Interviewer: Which surface of the target, maleylpyruvate isomerase, does this minibinder cover?

Designer: It lies across the largely hydrophobic end of a helix, the charged loop that follows, and neighbouring loops and helical patches. None of these binders has been made or assayed, so every structure and binding effect is a prediction.

Interviewer: The target sequence is: MSNAVRLYDFPKSGHAHRVTVFAKLAGIAHETVFVDLAAGEHKTPTFLEMNPNGQVPVLEDGDVFVSDSNAILVYLTRKYAPDWMPGDAVGEAEVQRWLTLAAGEIAFGTAAARLITVFGADRDAAFAAATGAKALEKLERGLEGSDWLVGTRPTIADVAAYSYTAHAPEGNISLDPYPNVRAWIARFEALDGFEPMPATKVGLSA

The starting binder, 78 residues long, is: GFLEFKSEEEVYAAMRKLAEALRDDEIFRDMLQDEGLAMYFIESLKEKASAERAFRRLFEKMFPRRPGLFERVVEVLR

Structure prediction before any mutation:
């Protein structure tokens, strides 16, 4: 078996950053395989065997294929980095709750707000801002008296929530009201192996 | 160069001008809903737009069978 997993992706998105930054933080040997989205590579029969939805990212580990950035984090953690998931049922359920927030209110809140300001995406800016505020309020409360979202050390909950939260100001969503979130961002960025997602000079980050 | 940008800020400003000008183009509008494709297009503006042939080739791969769209994009960004 190869000693490196393969990540089929297009770099520089927050979903790609989630997986690549985790692999680096956790010391997981990996190779990124560029998928030419413009050429329709993600719609070929070969790619659709890996992911029937025709979307990146997809992880390949031997004969195993995992799609969805959060699902990829779960797979990589269970197999290669067990310290990034609590070992007990309550802890695992708490991690899942935050992964759900990342796919829900973060994706349709802070991430969507950023799509509007950075790319001009035709989305409801008021809805994205309100949804992002709800996500940030939950993150702020979850970090009350805690350094990490679950337990006493970083987990994939922190990885999944980080990128589109840290870059929320690019979508005109201020982090000023959320001191616990800001402190958490600084702690996450101080972890050995961290690499930033490229920032844009738009929105409140202009 | 064919289309020149002095900074990343200028590229993102150009992207937003295109998003507004091409709101009626369903395929271009839908590309902007996919961060990966939108970032790919931005990187193409940064790296290839100064060379018309390379940019046109890439553009035609991204938007096959869309006659006149390249010229609309160039007109907006000029």
């Amino acid at each position: 078996m190869s000693n490196a997993v393969r990540l089929y992706d297009f770099p520089k998105s927050g979903h790609a950053h989630r997986v690549t930054v985790f692999a680096k933080l956790a010391g997981i040997a990996h190779e990124t395989v560029f998928v030419d989205l413009a050429a329709g590579e993600h719609k070929t029969p070969t790619f659709l065997e890996m992911n029937p939805n025709g979307q990146v990212p997809v992880l390949e580990d031997g004969d195993v294929f995992v799609s969805d950035s959060n699902a990829i984090l779960v797979y990589l953690t269970r197999k290669y980095a067990p310290d990034w998931m609590p070992g007990d049922a309550v802890g695992e359920a708490e991690v899942q709750r935050w992964l759900t927030l990342a796919a829900g209110e973060i994706a349709f809140g802070t991430a969507a707000a950023r799509l509007i300001t950075v790319f001009g995406a035709d989305r409801d800016a008021a809805f994205a801002a309100a949804t992002g505020a709800k996500a940030l309020e939950k993150l702020e409360r979850g970090l009350e008296g805690s350094d990490w979202l679950v337990g006493t050390r970083p987990t994939i909950a922190d990885v999944a929530a980080y990128s589109y939260t840290a870059h929320a100001p690019e979508g005109n969503i201020s982090l000023d009201p959320y001191p616990n979130v800001r402190a958490w961002i600084a702690r996450f960025e101080a972890l050995d192996g961290f690499e930033p997602m490229p920032a844009t000079k738009v929105g409140l980050s202009a | 160069g064919f289309l020149e940008f002095k900074s990343e800020e200028e590229v993102y400003a150009a992207m937003r001008k295109l998003a507004e000008a091409l709101r009626d183009d369903e395929i271009f509008r839908d590309m902007l809903q996919d961060e990966g494709l939108a970032m790919y297009f931005i990187e193409s503006l940064k790296e290839k737009a100064s060379a018309e042939r390379a940019f046109r080739r890439l553009f035609e791969k991204m938007f096959p069978r869309r006659p006149g769209l390249f010229e609309r994009v160039v007109e907006v960004l000029r």

The first trial is Gln33→Asn, in binder helix 2. What happens?

Designer: Predicted affinity falls. Gln33 hydrogen-bonds to the backbone of target Asp122, and both bonds to and rests against target Arg123. Asparagine keeps the amide but is a carbon shorter, so reach may be the problem in this design, though the variant has no reliable placement to inspect.

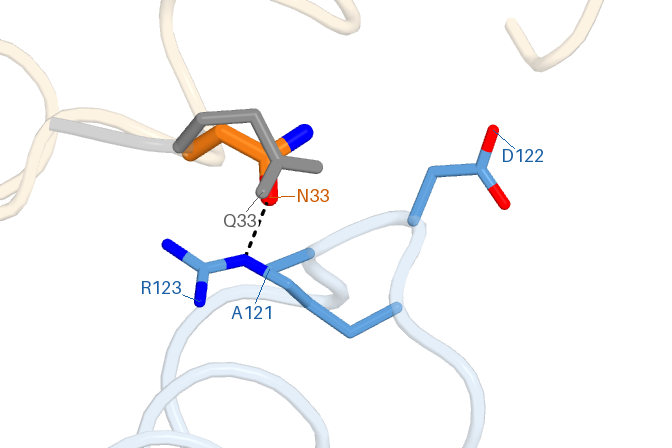
Gln33→Asn, with the old side chain in gray, the new one in orange, and target Ala121, Asp122 and Arg123 in blue. In every panel, a dashed line is a polar contact in that particular model; the text counts only contacts that most of the models share.

Interviewer: What about Leu32→Tyr + Glu35→Lys, in helices 2 and 3?

Designer: The pair is predicted to be severely damaging. Leu32 touches target Ala121. Glu35 forms a salt bridge with target Arg114 and hydrogen-bonds to Tyr164 and the Gly14 backbone, amid Ser13, Leu115 and Phe119. The variant's binding position is uncertain. Lysine could repel the arginine, but the bulkier tyrosine may also contribute.

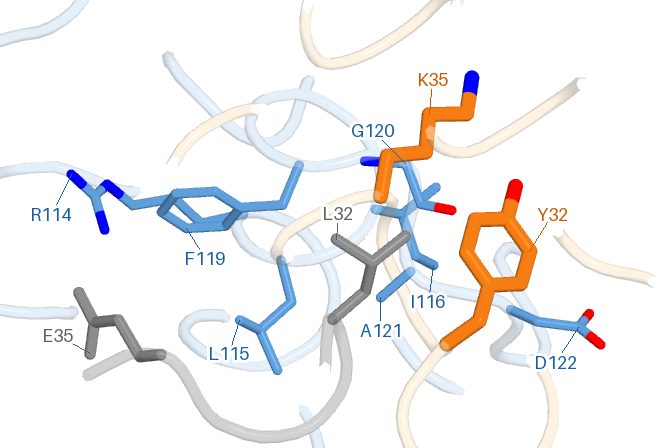
Leu32→Tyr + Glu35→Lys laid onto the earlier pose, with target residues including Arg114, Phe119 and Ala121.

Interviewer: And Glu35→Thr alone?

Designer: Predicted affinity falls sharply, and no dependable complex emerges. Threonine is short and neutral, so it probably cannot replace a carboxylate that links target Arg114, Tyr164 and Gly14. This trial isolates position 35.

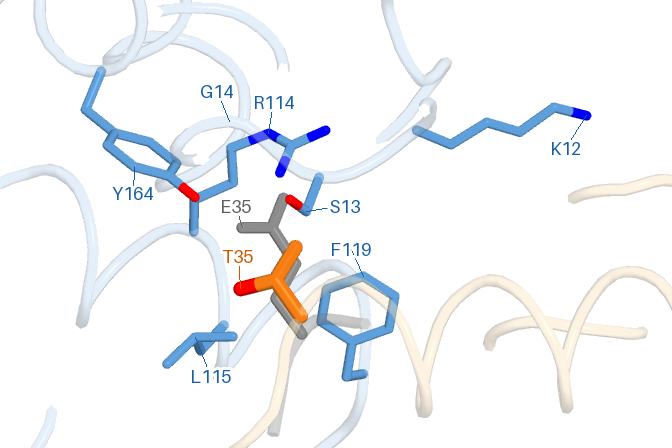
Glu35→Thr among target residues including Gly14, Arg114 and Tyr164.

Interviewer: How does Glu35→His + Tyr40→Met, both in helix 3, fare?

Designer: It is expected to reduce affinity greatly. Histidine, like lysine and threonine, lacks the negative charge that complements target Arg114. Methionine removes a ring that lies against target Phe10, Phe34 and Ala38. The new contacts are unresolved, and losing glutamate may be explanation enough, so the cost of methionine is unknown.

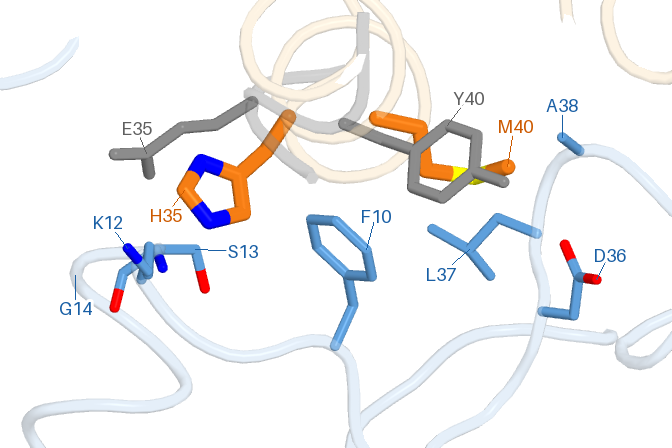
Glu35→His + Tyr40→Met overlaid on the earlier pose, with target residues including Phe10, Gly14 and Ala38.

Interviewer: What comes of Tyr12→Phe + Gln33→Ala?

Designer: A steep fall in predicted affinity. Tyr12, in helix 1, nestles against target Val118, Thr200 and Val202. Phenylalanine removes only its hydroxyl, while alanine removes the amide beside target Asp122 and Arg123. Lost hydrogen bonding is plausible, but the variant cannot be placed with confidence and the two effects cannot be separated.

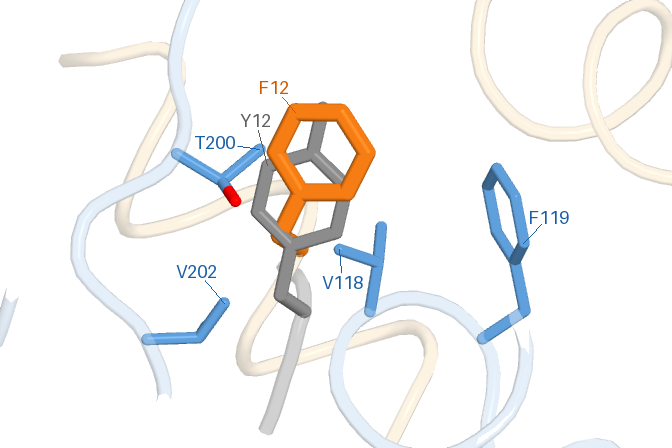
Tyr12→Phe with target Val118, Phe119, Thr200 and Val202.

Interviewer: And Arg23→Lys, in a binder loop?

Designer: That is predicted to be tolerated, leaving affinity about level. Arginine only grazes target Asp122, and lysine makes no lasting contact. Keeping the charge at this peripheral site presumably disturbs little. The starting sequence remains the working design.

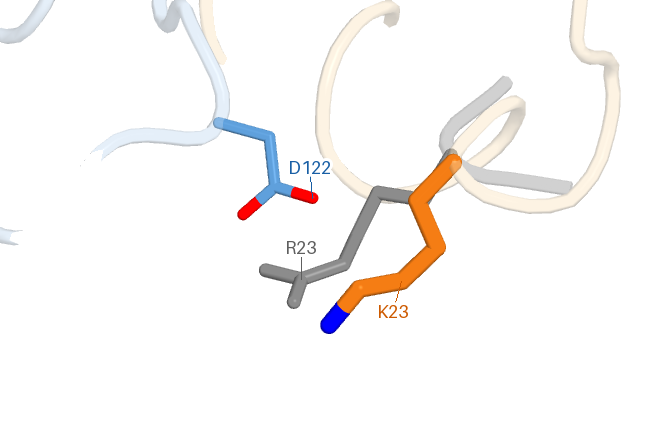
Arg23→Lys with target Asp122.

Interviewer: What does Gln33→Asn + Leu37→Ala do?

Designer: It is expected to reduce affinity. Besides shortening the amide, it trims binder Leu37 in helix 3, which meets the target's own Leu37. Alanine offers less hydrophobic surface, but the resulting arrangement is uncertain. Since Gln33→Asn alone is also unfavorable, an added penalty is not established.

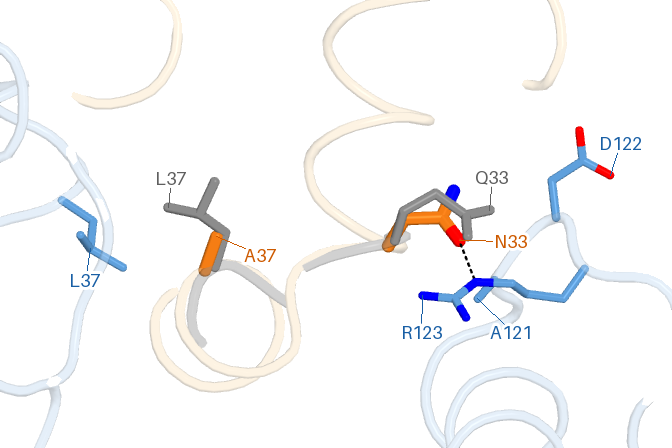
Gln33→Asn + Leu37→Ala with target Leu37, Ala121, Asp122 and Arg123.

Interviewer: How about Arg53→Glu, in helix 4?

Designer: Predicted affinity rises substantially, and this becomes the working design. Neither side chain holds a contact with the target. Elsewhere, binder Leu37 and Lys61 both gain contact with target Ala38. Reversing the charge might alter how the binder's helices settle, but the contacts give no direct explanation.

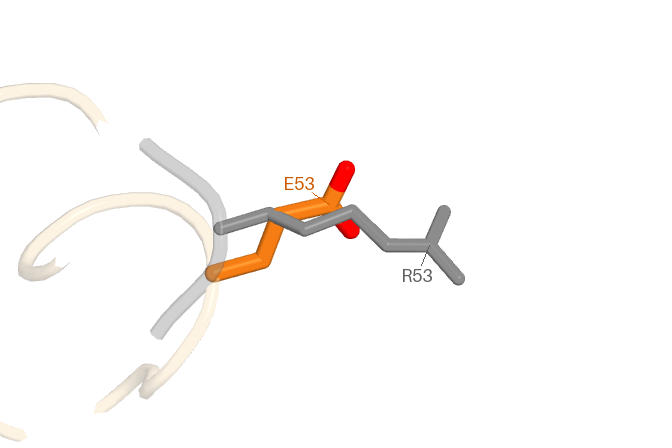
Arg53→Glu, with no target residue near enough to draw.

Interviewer: On that background, what about Gln33→Asn + Ile42→Ala + Glu60→Arg?

Designer: The combination is predicted to be advantageous, and all three mutations are carried forward. Gln33 here has just a hydrogen bond to target Arg123; asparagine keeps it and adds one through its own backbone. In helix 3, Ala42 only brushes target Phe119, where isoleucine packs properly. Position 60, in helix 4, has no stable target contact either way.

Binder Tyr12 also gains contact with target Phe119 as binder Glu35 loses it, and binder Arg29 gains a salt bridge to target Asp122. No single mutation can take the credit. Asparagine may suit this background, or its companions may outweigh its cost.

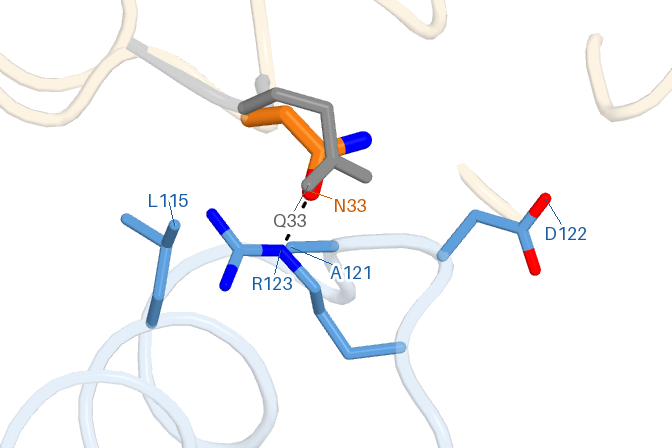
Gln33→Asn with target Leu115, Ala121, Asp122 and Arg123.

Interviewer: What follows from Ala19→Ser + Leu37→Ile?

Designer: Predicted affinity falls a long way. Ser19, in helix 1, keeps alanine's contact with target Gly120 and adds a hydrogen bond to its backbone, while binder Glu9 gains contact with target Lys201. Ile37 still meets target Leu37 but loses Ala38. Isoleucine's branching near the backbone may fit poorly, or serine's new bond may not repay the cost of shedding water.

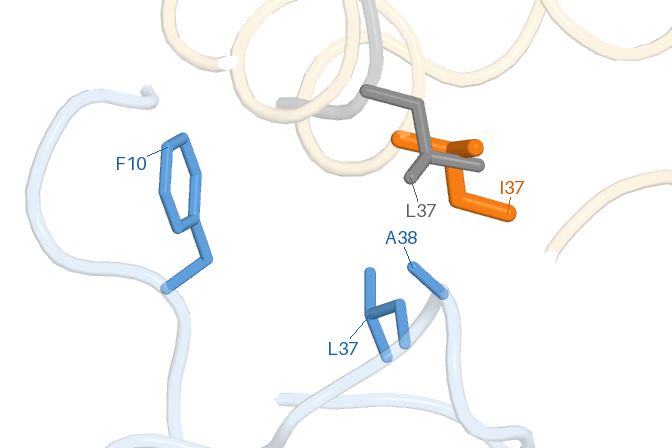
Binder Leu37→Ile with target Phe10, Leu37 and Ala38.

Interviewer: And Glu9→Thr + Asn33→Arg?

Designer: Together they are predicted to be highly damaging. Glu9, in helix 1, skims target Lys201, and Asn33 hydrogen-bonds to target Arg123. Removing an acid near lysine and putting arginine beside arginine could both be electrostatically unfavorable, though there is no trustworthy structure to confirm it.

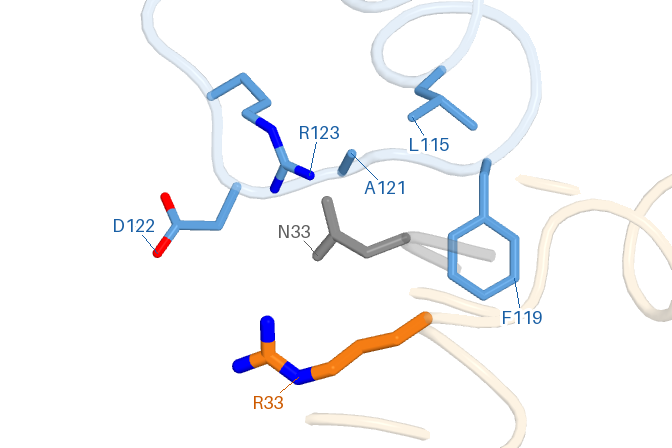
Asn33→Arg with target residues including Asp122 and Arg123.

Interviewer: How does Tyr12→Ile + Met39→Tyr + Glu43→Asp turn out?

Designer: It is expected to reduce affinity markedly. Ile12 retains target Val118 but loses tyrosine's contacts with Phe119, Thr200 and Val202. In helix 3, Tyr39 keeps methionine's contacts with target Lys12 and Phe119 and adds a hydrogen bond to Arg114, while Asp43 preserves the salt bridge to target Lys12. Binder Glu9 gains a salt bridge to target Lys201, and binder Leu37 loses target Ala38. The missing ring at position 12 is a plausible cause, but this trial does not isolate it.

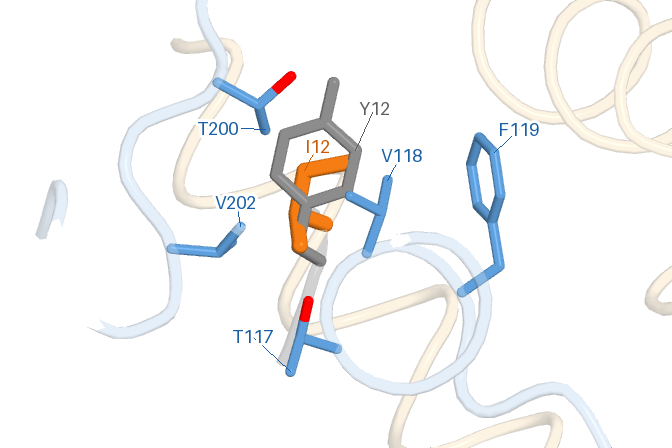
Tyr12→Ile with target Thr117, Val118, Phe119, Thr200 and Val202.

Interviewer: What about Glu8→Ala + Leu32→Pro + Leu37→Phe?

Designer: Predicted affinity falls heavily, with no clear binding arrangement. Glu8, in helix 1, has only glancing contact with target Lys201, as Leu32 does with target Leu115, Phe119 and Ala121. Proline lacks the backbone hydrogen that a helix uses for bonding and could distort helix 2. Phenylalanine might also crowd target Leu37 and Ala38, where leucine fits.

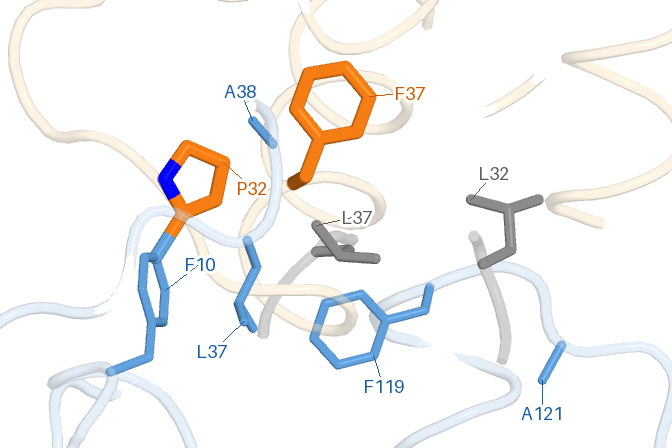
Leu32→Pro + Leu37→Phe with target Phe10, Leu37, Ala38, Phe119 and Ala121.

Interviewer: And Arg72→Lys, in helix 5?

Designer: This mutation is predicted to be strongly damaging. The charge is conserved and neither residue consistently touches the target, so the contacts do not explain it.

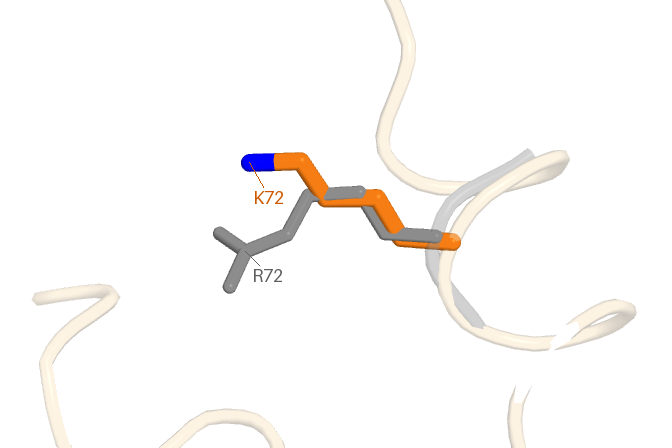
Arg72→Lys, with no target residue close enough to show.

Interviewer: What does Lys46→Leu + Ala51→Asp do?

Designer: The pair is expected to enhance affinity and joins the working design. Neither position 46, in helix 3, nor position 51, in a loop, steadily engages the target before or after. Binder Arg16 does gain a hydrogen bond to the backbone of target Val118. The benefit is presumably indirect and cannot be assigned to either mutation.

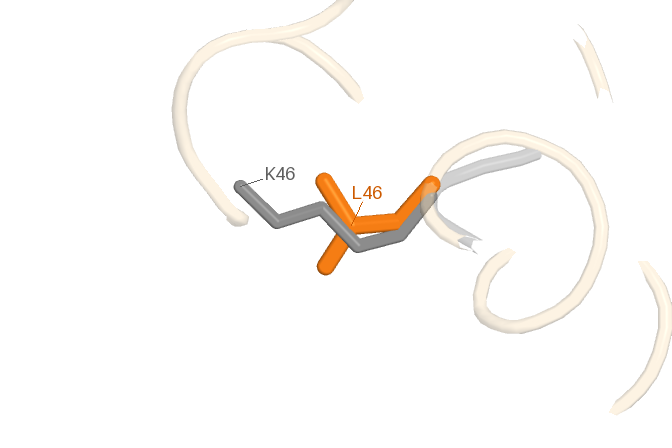
Lys46→Leu, with no target residue within drawing range.

Interviewer: Which design is best overall?

Designer: This last one, carrying Gln33→Asn + Ile42→Ala + Lys46→Leu + Ala51→Asp + Arg53→Glu + Glu60→Arg. Its predicted affinity is far above the starting binder's, and its interface is modelled with confidence.

Its sequence is: GFLEFKSEEEVYAAMRKLAEALRDDEIFRDMLNDEGLAMYFAESLLEKASDEEAFRRLFRKMFPRRPGLFERVVEVLR

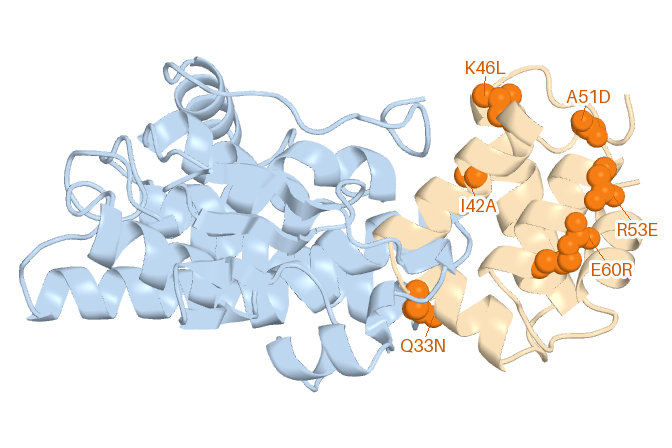
The final complex, with the target pale blue, the binder pale orange, and side chains that differ from the start as orange spheres.

Interviewer: So what does this target want from a binder?

Designer: Most clearly, the predictions favor glutamate at binder position 35, facing target Arg114, Tyr164 and the Gly14 backbone. Every variant replacing it fares much worse.

They also favor covering two hydrophobic patches. Binder Tyr12, Met15, Arg16, Ala38 and Met39 surround target Phe119, with the tyrosine ring extending to Val118, Thr200 and Val202. Binder Leu37 and Tyr40 cover target Phe10 and Ala38, with binder Lys61 and Met62 also meeting that alanine. Keeping the tyrosines and leucine looks prudent, although the evidence comes from combined mutations.

Around these patches, the favored design supplies polar partners: Arg16 for the backbone of target Thr117 and Val118, Arg29 for target Asp122, an amide at position 33 for target Arg123, Glu43 for target Lys12, and Lys61 for target Asp36.

The predictions caution against positive charges facing the target's arginines, proline in helix 2, and trading hydrophobic contact for an extra hydrogen bond. They also favor Glu53 and Arg72 in the binder, so positions away from the interface should not be assumed free to change.